Side-chain replacements in a minibinder against a DUF4861 domain-containing protein

The target was a DUF4861 domain-containing protein.

Target sequence: MKKLFLFVMFIPLMGMAQKNVLNATRVFPKIDKALEFEKALMAHAKKYHKGDWTWRVYEIQSGPDFGGYHITEGPTSWEALDSRGNLGVEHNNDWNKEVAIYLTDRGSSFYFDYNDSLSTVKLSDWADKILINHMYAKPGMIGNVTELASKLKKVWVEGSESVAVYQANSSGAPQIITATRLKNGLKELAPGYKKPLPERYNAIYGAGSWDRFLEDYAKCVESRWSEIITYRADLSSK

Starting binder sequence: NEQAKREVMYDLRRLLREAKARVANGEKITPAMYALKDRLIGEIRELFGPEFAAKMDGLFQEIAAKQ

Predicted structure:
């Protein structure tokens, strides 16, 4: 009886913890309409995007998508997404008539799952500047790329790095995405801010280990690229 | 040319946001911010033309008027 009461107390909490899914939509305002876009986006996000459909908005600061906006929706579940629809007529009309009028036809939509076991993030580790790394798996190799990420996790733990890890399996090529919170800002990217990754990796796994990592990497990773994004609380729904 | 347009508009949006924040905190827009505004508006005039440059300068001046 007491074991049953303890088990029942945990079941509701575990059921509520299944919200791992995010959508990331990238949109690109007309260059001379970006200010009007931001005003419309802010109003739309704060009015319509709550709960499972909460928006976090980021500016893309570097890489091929510079000048775009990265909008995450969630966390939610795949089951809740089946019922999302267009969030109702008023939401749909506001987006189409008040926001999308400032956008180019360039954009993307992406679904990904948070991977808690590979992540090192803590709630207290928030930072507005984030380095995103995209690692695309060769066909059939997403499990191998996941294993490489698990080896990097030990380096992140040793260095007290705050890294969120996501997996995307249904939005183009399979990938592992890392989002590193730059708690001390962009200076963390400067050469010499910390020891090189090869040295840090070998310190944990022994001499020669980084060369073996690179050999495995070349076999399972199709391509990789990185970008800096900046959180915009003023444009976000929460 | 298109990349230059993206870069100058990114910089202008940051400047406007920073100016709004300073004024909201009871702070003055700095001489360095005015100099940056003048440079960006000059670049915008070359890339987008004088009418758009005047519009963008007007947005900065509206913020400055509230300090």
């Amino acid at each position: 009886m007491k074991k049953l009461f303890l088990f029942v107390m945990f079941i509701p909490l575990m059921g509520m913890a299944q919200k791992n899914v995010l959508n990331a939509t990238r949109v690109f305002p007309k260059i001379d309409k970006a200010l009007e876009f931001e005003k419309a986006l802010m109003a739309h996000a704060k009015k319509y995007h709550k709960g499972d459909w909460t928006w976090r908005v980021y500016e893309i600061q570097s890489g091929p998508d510079f000048g775009g906006y990265h909008i995450t929706e969630g966390p939610t579940s795949w089951e809740a997404l089946d019922s999302r629809g267009n969030l109702g007529v008023e939401h749909n009309n506001d987006w189409n008539k008040e926001v999308a009028i400032y956008l180019t036809d360039r954009g993307s939509s992406f679904y990904f799952d948070y991977n808690d076991s590979l992540s090192t993030v803590k709630l207290s580790d928030w930072a507005d500047k984030i380095l995103i790394n995209h690692m695309y798996a060769k066909p059939g190799m997403i499990g191998n790329v996941t294993e490489l990420a698990s080896k990097l996790k030990k380096v992140w733990v040793e260095g007290s790095e705050s890294v969120a890890v996501y997996q995307a399996n249904s939005s183009g090529a399979p990938q592992i995405i890392t989002a590193t919170r730059l708690k001390n800002g962009l200076k963390e990217l400067a050469p010499g801010y910390k020891k090189p990754l090869p040295e840090r990796y070998n310190a944990i796994y022994g001499a020669g280990s980084w060369d073996r990592f690179l050999e495995d990497y070349a076999k399972c990773v199709e391509s990789r690229w990185s970008e800096i994004i900046t959180y915009r609380a003023d444009l976000s729904s929460k | 040319n298109e990349q230059a347009k993206r870069e100058v508009m990114y910089d202008l949006r940051r400047l406007l946001r920073e100016a709004k924040a300073r004024v909201a905190n009871g702070e003055k827009i700095t001489p360095a911010m005015y100099a940056l505004k003048d440079r960006l508006i000059g670049e915008i005039r070359e890339l987008f033309g004088p009418e758009f440059a005047a519009k963008m300068d007007g947005l900065f001046q509206e913020i400055a008027a509230k300090q």

All structures and outcomes described here were predicted by computation, and none was measured in an assay.

The first step put valine in place of the binder's Glu2 and tryptophan in place of its Arg17, and the predicted effect on binding was strongly negative. Both sat in the first helix, where Glu2 only grazed target Ile31, while Arg17 formed a salt bridge with target Glu59 and lay against target Arg232. No reliable bound arrangement emerged. Losing the bridge was a plausible cause, though the replacements were not separated.

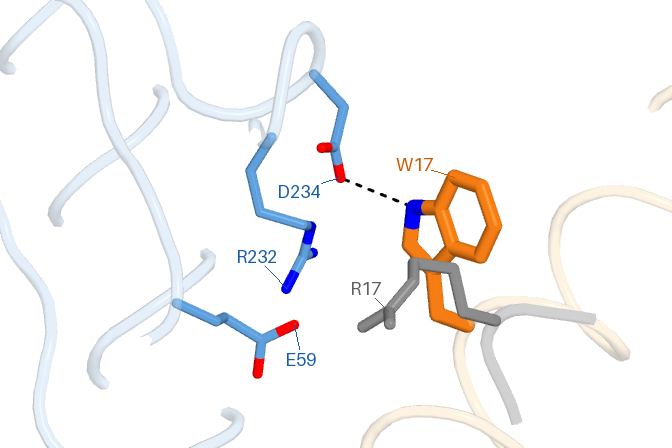
Tryptophan in place of Arg17, with the old side chain gray, the new one orange, and target Glu59, Arg232 and Asp234 blue. Only one of the repeated predictions is pictured each time, with dashes for its possible hydrogen bonds; the discussion ignores those that don't recur across predictions.

With threonine in place of the binder's Tyr10, the modelled complex weakened greatly. The tyrosine had rested against Phe66 in a target loop, and without it the binder could not be placed with confidence. A short, branched side chain probably could not reproduce the contact between aromatic rings.

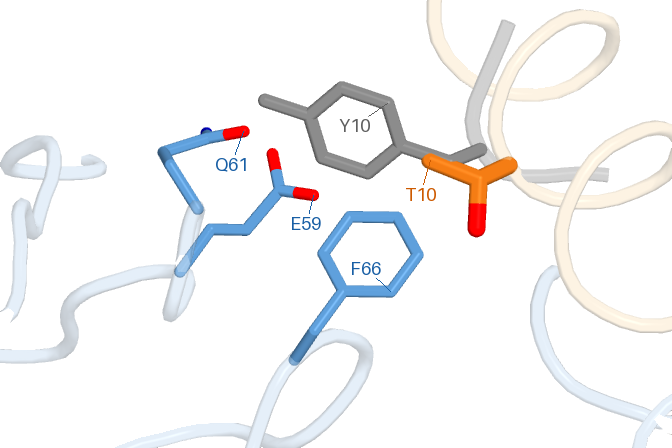
Threonine in place of Tyr10, with target Glu59, Gln61 and Phe66.

Phenylalanine in place of Met9, with glutamate in place of Arg17, was predicted to leave the binder far less able to bind. Met9 had touched target Ile31, and the variant's position was uncertain. A rigid ring may have fitted poorly where methionine could bend, or glutamate may have repelled target Glu59, the arginine's former partner.

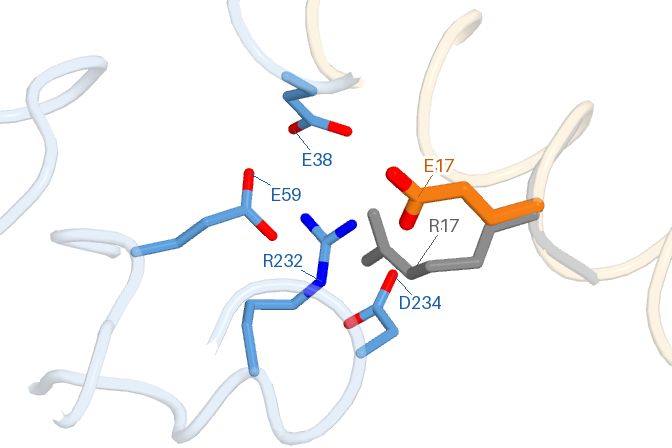
Glutamate in place of Arg17, overlaid on the earlier pose, with target Glu38, Glu59 and Arg232.

The next step concerned proline in place of the binder's Arg6, which badly hurt predicted binding. Arg6 had lain against target Ile31 and Phe66, and no dependable complex was found without it. Proline lacks a backbone amide hydrogen and may have disturbed the first helix, which carried most of the interface.

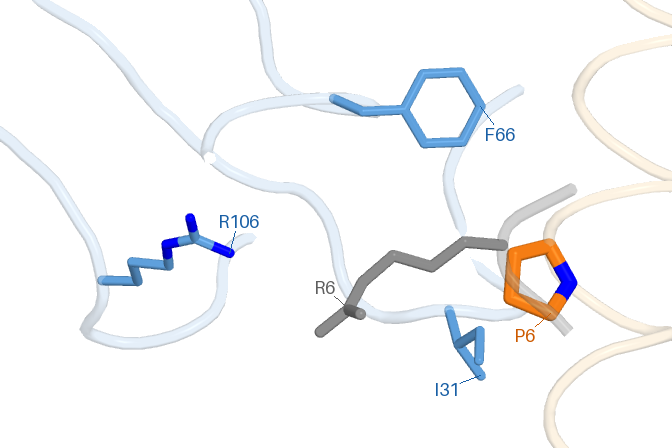
Proline in place of Arg6, with target Ile31, Phe66 and Arg106.

After the binder received isoleucine in place of Met9 and tyrosine in place of Arg17, computed binding deteriorated sharply. The new contacts could not be established. Isoleucine kept a hydrophobic group for target Ile31 but changed its shape, and tyrosine offered no positive charge to target Glu59, so either could have been responsible.

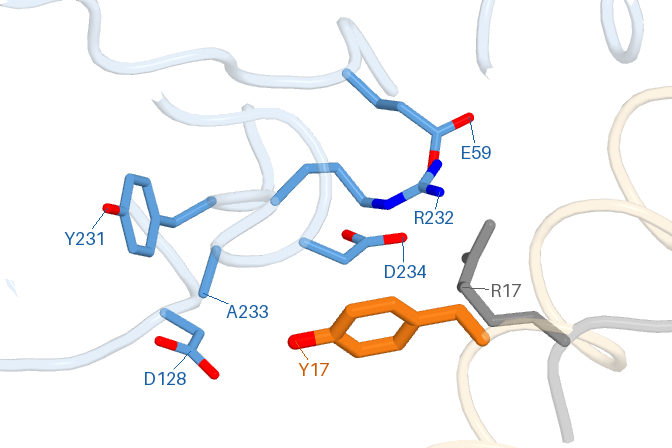
Tyrosine in place of Arg17, with target Glu59, Arg232 and Asp234.

For phenylalanine in place of the binder's Gln3, the predicted outcome was a large loss of affinity. This glutamine, near the start of the first helix, had only brushed target Phe66, yet the variant had no convincing placement. So slight a contact did not explain the result.

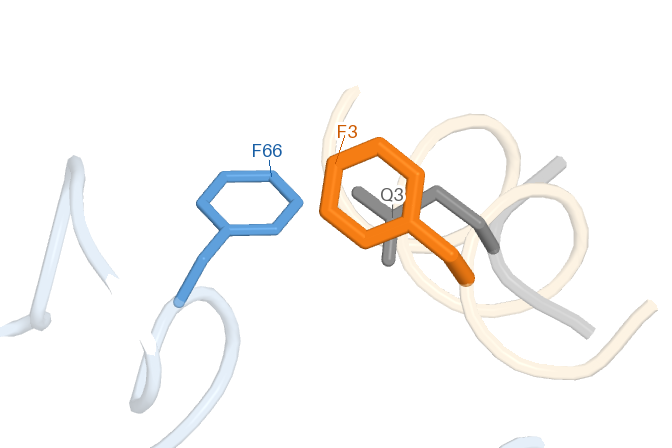
Phenylalanine in place of Gln3, with target Phe66.

Aspartate in place of the binder's Tyr10, with leucine in place of its Arg13, had a strongly negative effect on predicted binding. From the first helix, Arg13 had touched the target's Ala34 and Leu35, formed salt bridges with its Glu38 and Glu59, and hydrogen-bonded to its Tyr69. Leucine could supply none of those polar interactions, while aspartate removed a ring and brought negative charge toward an acidic patch. Either might explain why no clear binding mode remained.

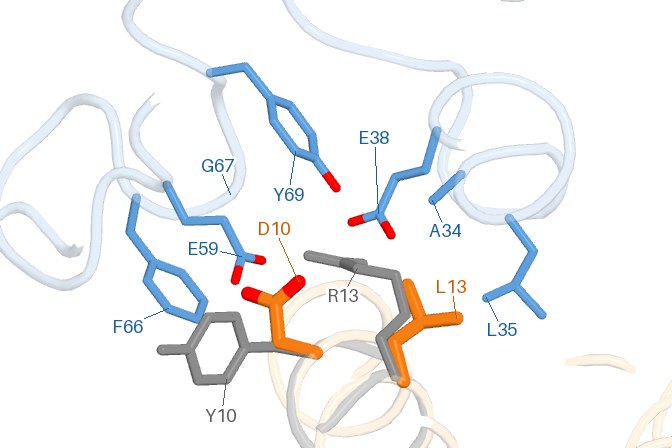
Leucine in place of Arg13 and aspartate in place of Tyr10, overlaid on the earlier pose, with target Glu38, Glu59, Phe66 and Tyr69.

Owing to tyrosine in place of Gln3 and tryptophan in place of Arg17 in the binder, the modelled complex weakened greatly, and its geometry became uncertain. An aromatic residue at position 3 had already fared badly alone, so the lost salt bridge to target Glu59 was not necessarily the cause.

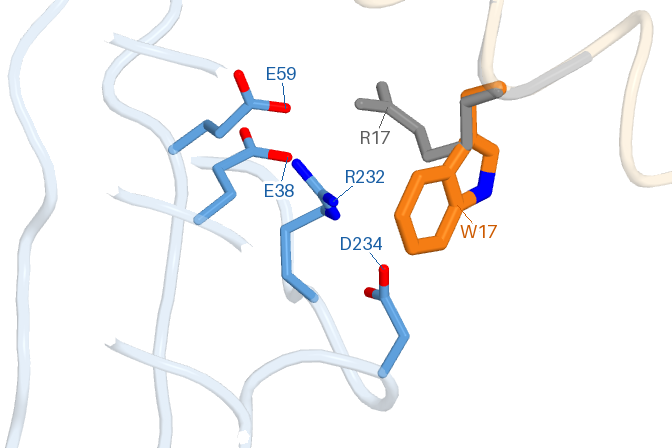
Tryptophan in place of Arg17, overlaid on the earlier pose, with target Glu38, Glu59 and Arg232.

Methionine in place of Leu16, with lysine in place of Phe52, was expected to leave the binder much less able to bind. Leu16, in the first helix, had met target Leu35, and Phe52, in the third, had leaned on target Asp32. Although lysine could in principle pair with that aspartate, no trustworthy arrangement appeared. The more flexible side chains may have packed less well.

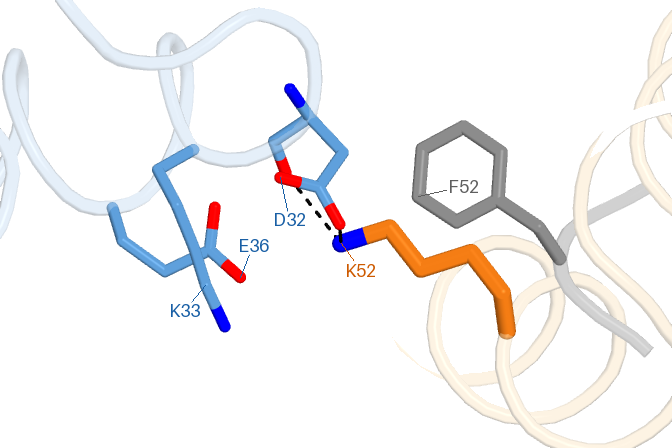
Lysine in place of Phe52, with target Asp32, Lys33 and Glu36.

Next came alanine in place of Phe48, in the binder's second helix. It severely hurt predicted binding. The ring had joined binder Lys5, Arg6 and Met9 around target Ile31. A methyl group presumably left a gap in this cluster, though the variant's placement was too doubtful to show it.

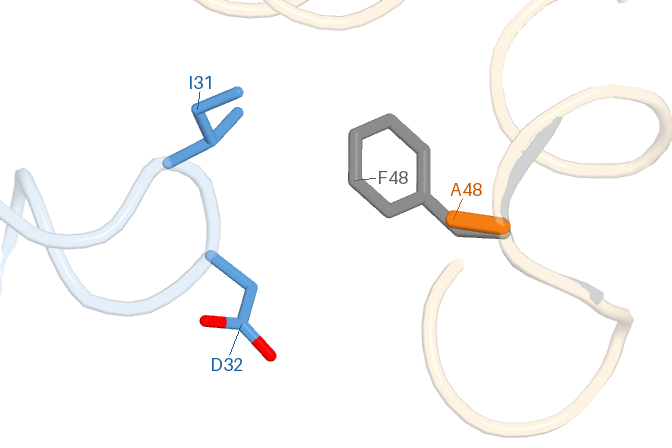
Alanine in place of Phe48, overlaid on the earlier pose, with target Ile31 and Asp32.

With valine in place of the binder's Arg6 and aspartate in place of its Glu7, computed binding deteriorated markedly. Arg6 had contacted target Ile31 and Phe66, whereas Glu7 scarcely reached the latter. No settled complex emerged. Both new residues are relatively poor helix formers, and valine may also have been too short to span the two target side chains.

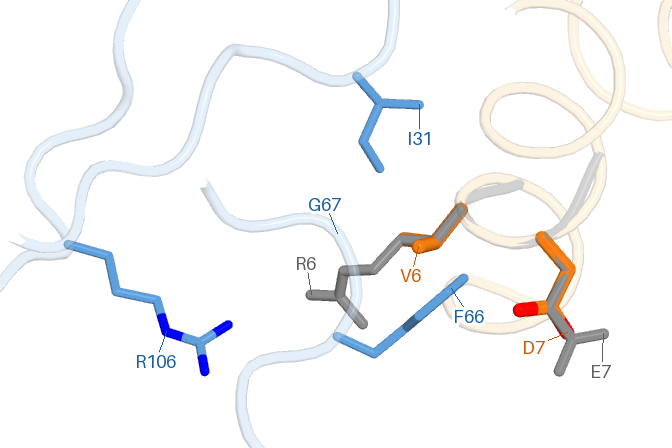
Valine in place of Arg6 and aspartate in place of Glu7, overlaid on the earlier pose, with target Ile31, Phe66 and Arg106.

For arginine in place of Leu59, in the binder's third helix, the prediction was essentially no change in affinity. Leucine had hardly reached target Leu35, while the longer arginine lay against it, apparently without net benefit. The starting sequence remained the best design so far.

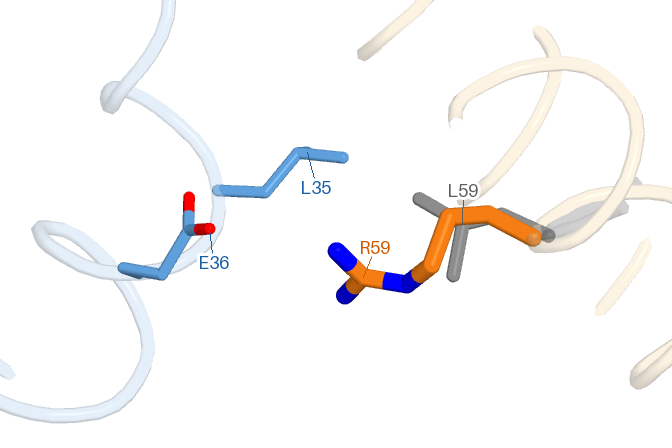
Arginine in place of Leu59, with target Leu35 and Glu36.

The effect of leucine in place of the binder's Arg6 on predicted binding was strongly positive. Leucine kept the contacts with target Ile31 and Phe66 while removing a positive charge near target Arg106, and binder Tyr10 gained a contact with target Gln61. Proline and valine had removed that charge too, so the benefit probably also required leucine's reach and its suitability for a helix. This variant became the best design so far.

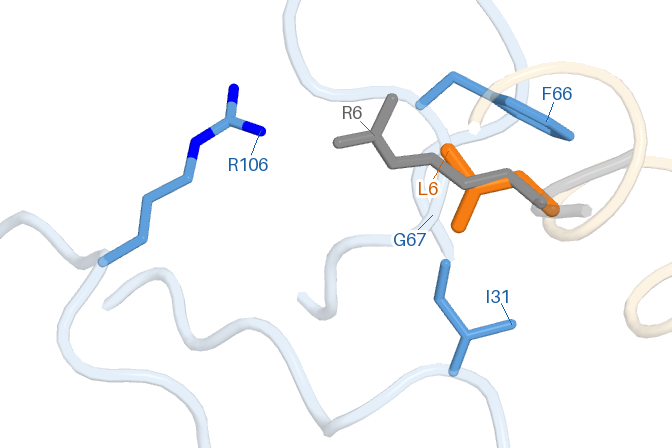
Leucine in place of Arg6, with target Ile31, Phe66 and Arg106.

With lysine in place of Arg14 in that binder, the modelled complex stayed about as strong as before. Neither side chain made lasting contact with the target from this first-helix position. The contact between binder Tyr10 and target Gln61 disappeared at little apparent cost, and the replacement was not kept.

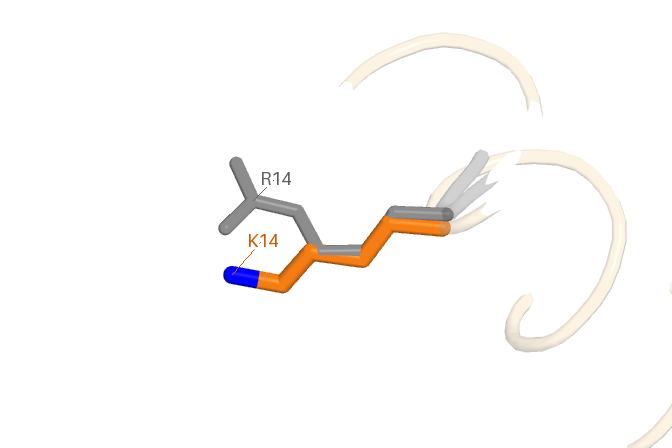
Lysine in place of Arg14, with no target residue near enough to draw.

Alanine in place of Arg14 was predicted to leave the binder about as able to bind as the best design so far. Alanine likewise did not engage the target, suggesting that neither length nor charge mattered much here. Arg14 was retained.

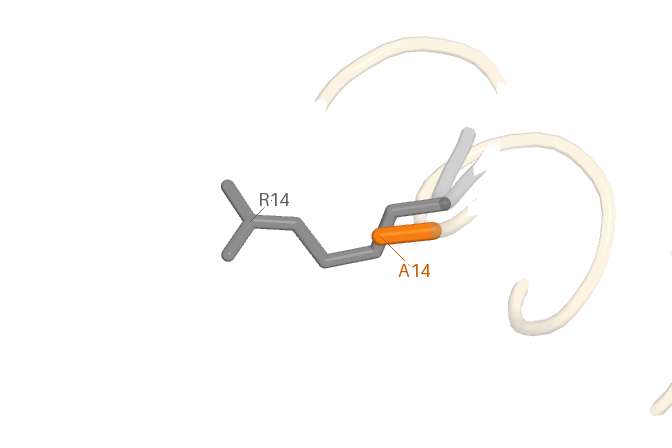
Alanine in place of Arg14, with no target residue near enough to draw.

The following step put tryptophan in place of the binder's Arg13 and arginine in place of its Phe48. The pair greatly hurt predicted binding and gave no credible docked structure. Tryptophan could not form salt bridges with target Glu38 and Glu59, and arginine introduced a charge where Phe48 now covered target Ile31 and Asp32. Either mismatch might have sufficed.

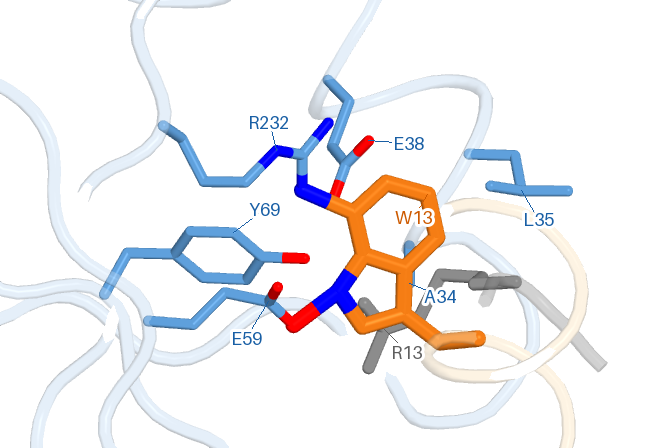
Tryptophan in place of Arg13, with target Leu35, Glu38, Glu59 and Tyr69.

After lysine was put in place of the binder's Arg13, computed binding improved. Lysine preserved the salt bridges to target Glu38 and Glu59, the hydrogen bond to target Tyr69 and the contact with target Leu35, giving up only target Ala34. Its compact charged group may have fitted better between the acids, but the contacts alone did not explain the gain. Lys13 was carried forward with Leu6.

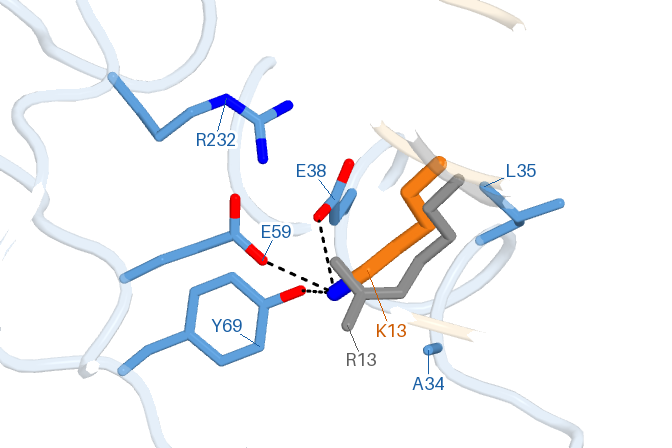
Lysine in place of Arg13, with target Ala34, Leu35, Glu38, Glu59 and Tyr69.

For arginine in place of the binder's Glu7 and valine in place of its Leu59, the predicted outcome was a gain of affinity. Glu7 had by then come to rest against target Phe66, and arginine maintained that contact. Valine settled against target Leu35, which leucine had only skimmed. Closer packing may have helped, but arginine at position 59 had also reached that residue without benefit, and neither replacement could be credited alone. Both were kept.

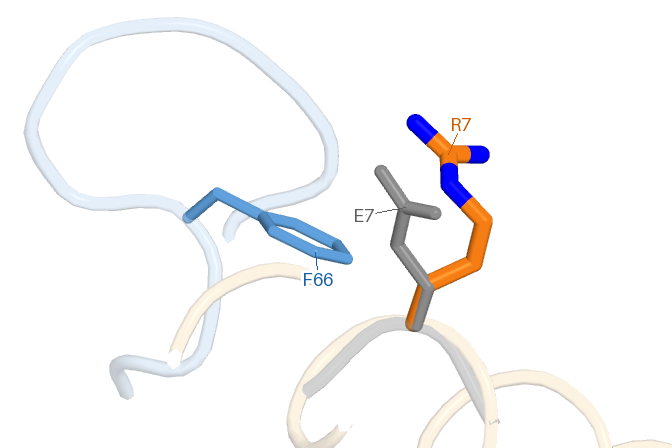
Arginine in place of Glu7, with target Phe66.

The best design overall thus carried Leu6, Arg7, Lys13 and Val59. It was predicted to bind far better than the starting binder, with a confidently modelled interface.

Final binder sequence: NEQAKLRVMYDLKRLLREAKARVANGEKITPAMYALKDRLIGEIRELFGPEFAAKMDGVFQEIAAKQ

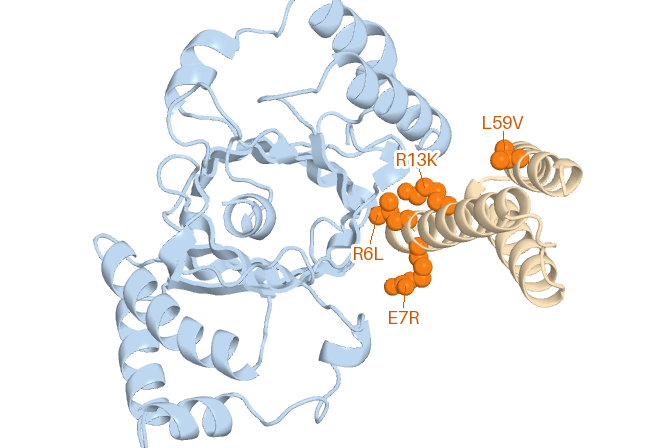
The whole final complex, with the target pale blue, the binder pale orange, and side chains that differ from the start as orange spheres.

The predictions favored a binder that covered the target's hydrophobic residues and answered its acids with positive charge. Target Ile31 and Phe66 were best served by leucine at binder position 6 and aromatic rings at 10 and 48, supported by Lys5, Arg7 and Met9. Target Leu35 was met by the nonpolar binder residues Leu16, Met56 and Val59. Target Glu38, Glu59 and Tyr69 suited a cation at binder position 13, with lysine preferred to arginine. The favored design also kept binder Arg17 paired with target Glu59, binder Lys55 with target Glu36, and binder Phe52 against target Asp32, while binder position 14 tolerated change.

Within the binder, the predictions argued against proline or a positive charge at position 6, small side chains at 10 or 48, and aromatic rings at 3. Every variant lacking the positive charge at 13 or 17 also fared far worse, although each carried a second replacement.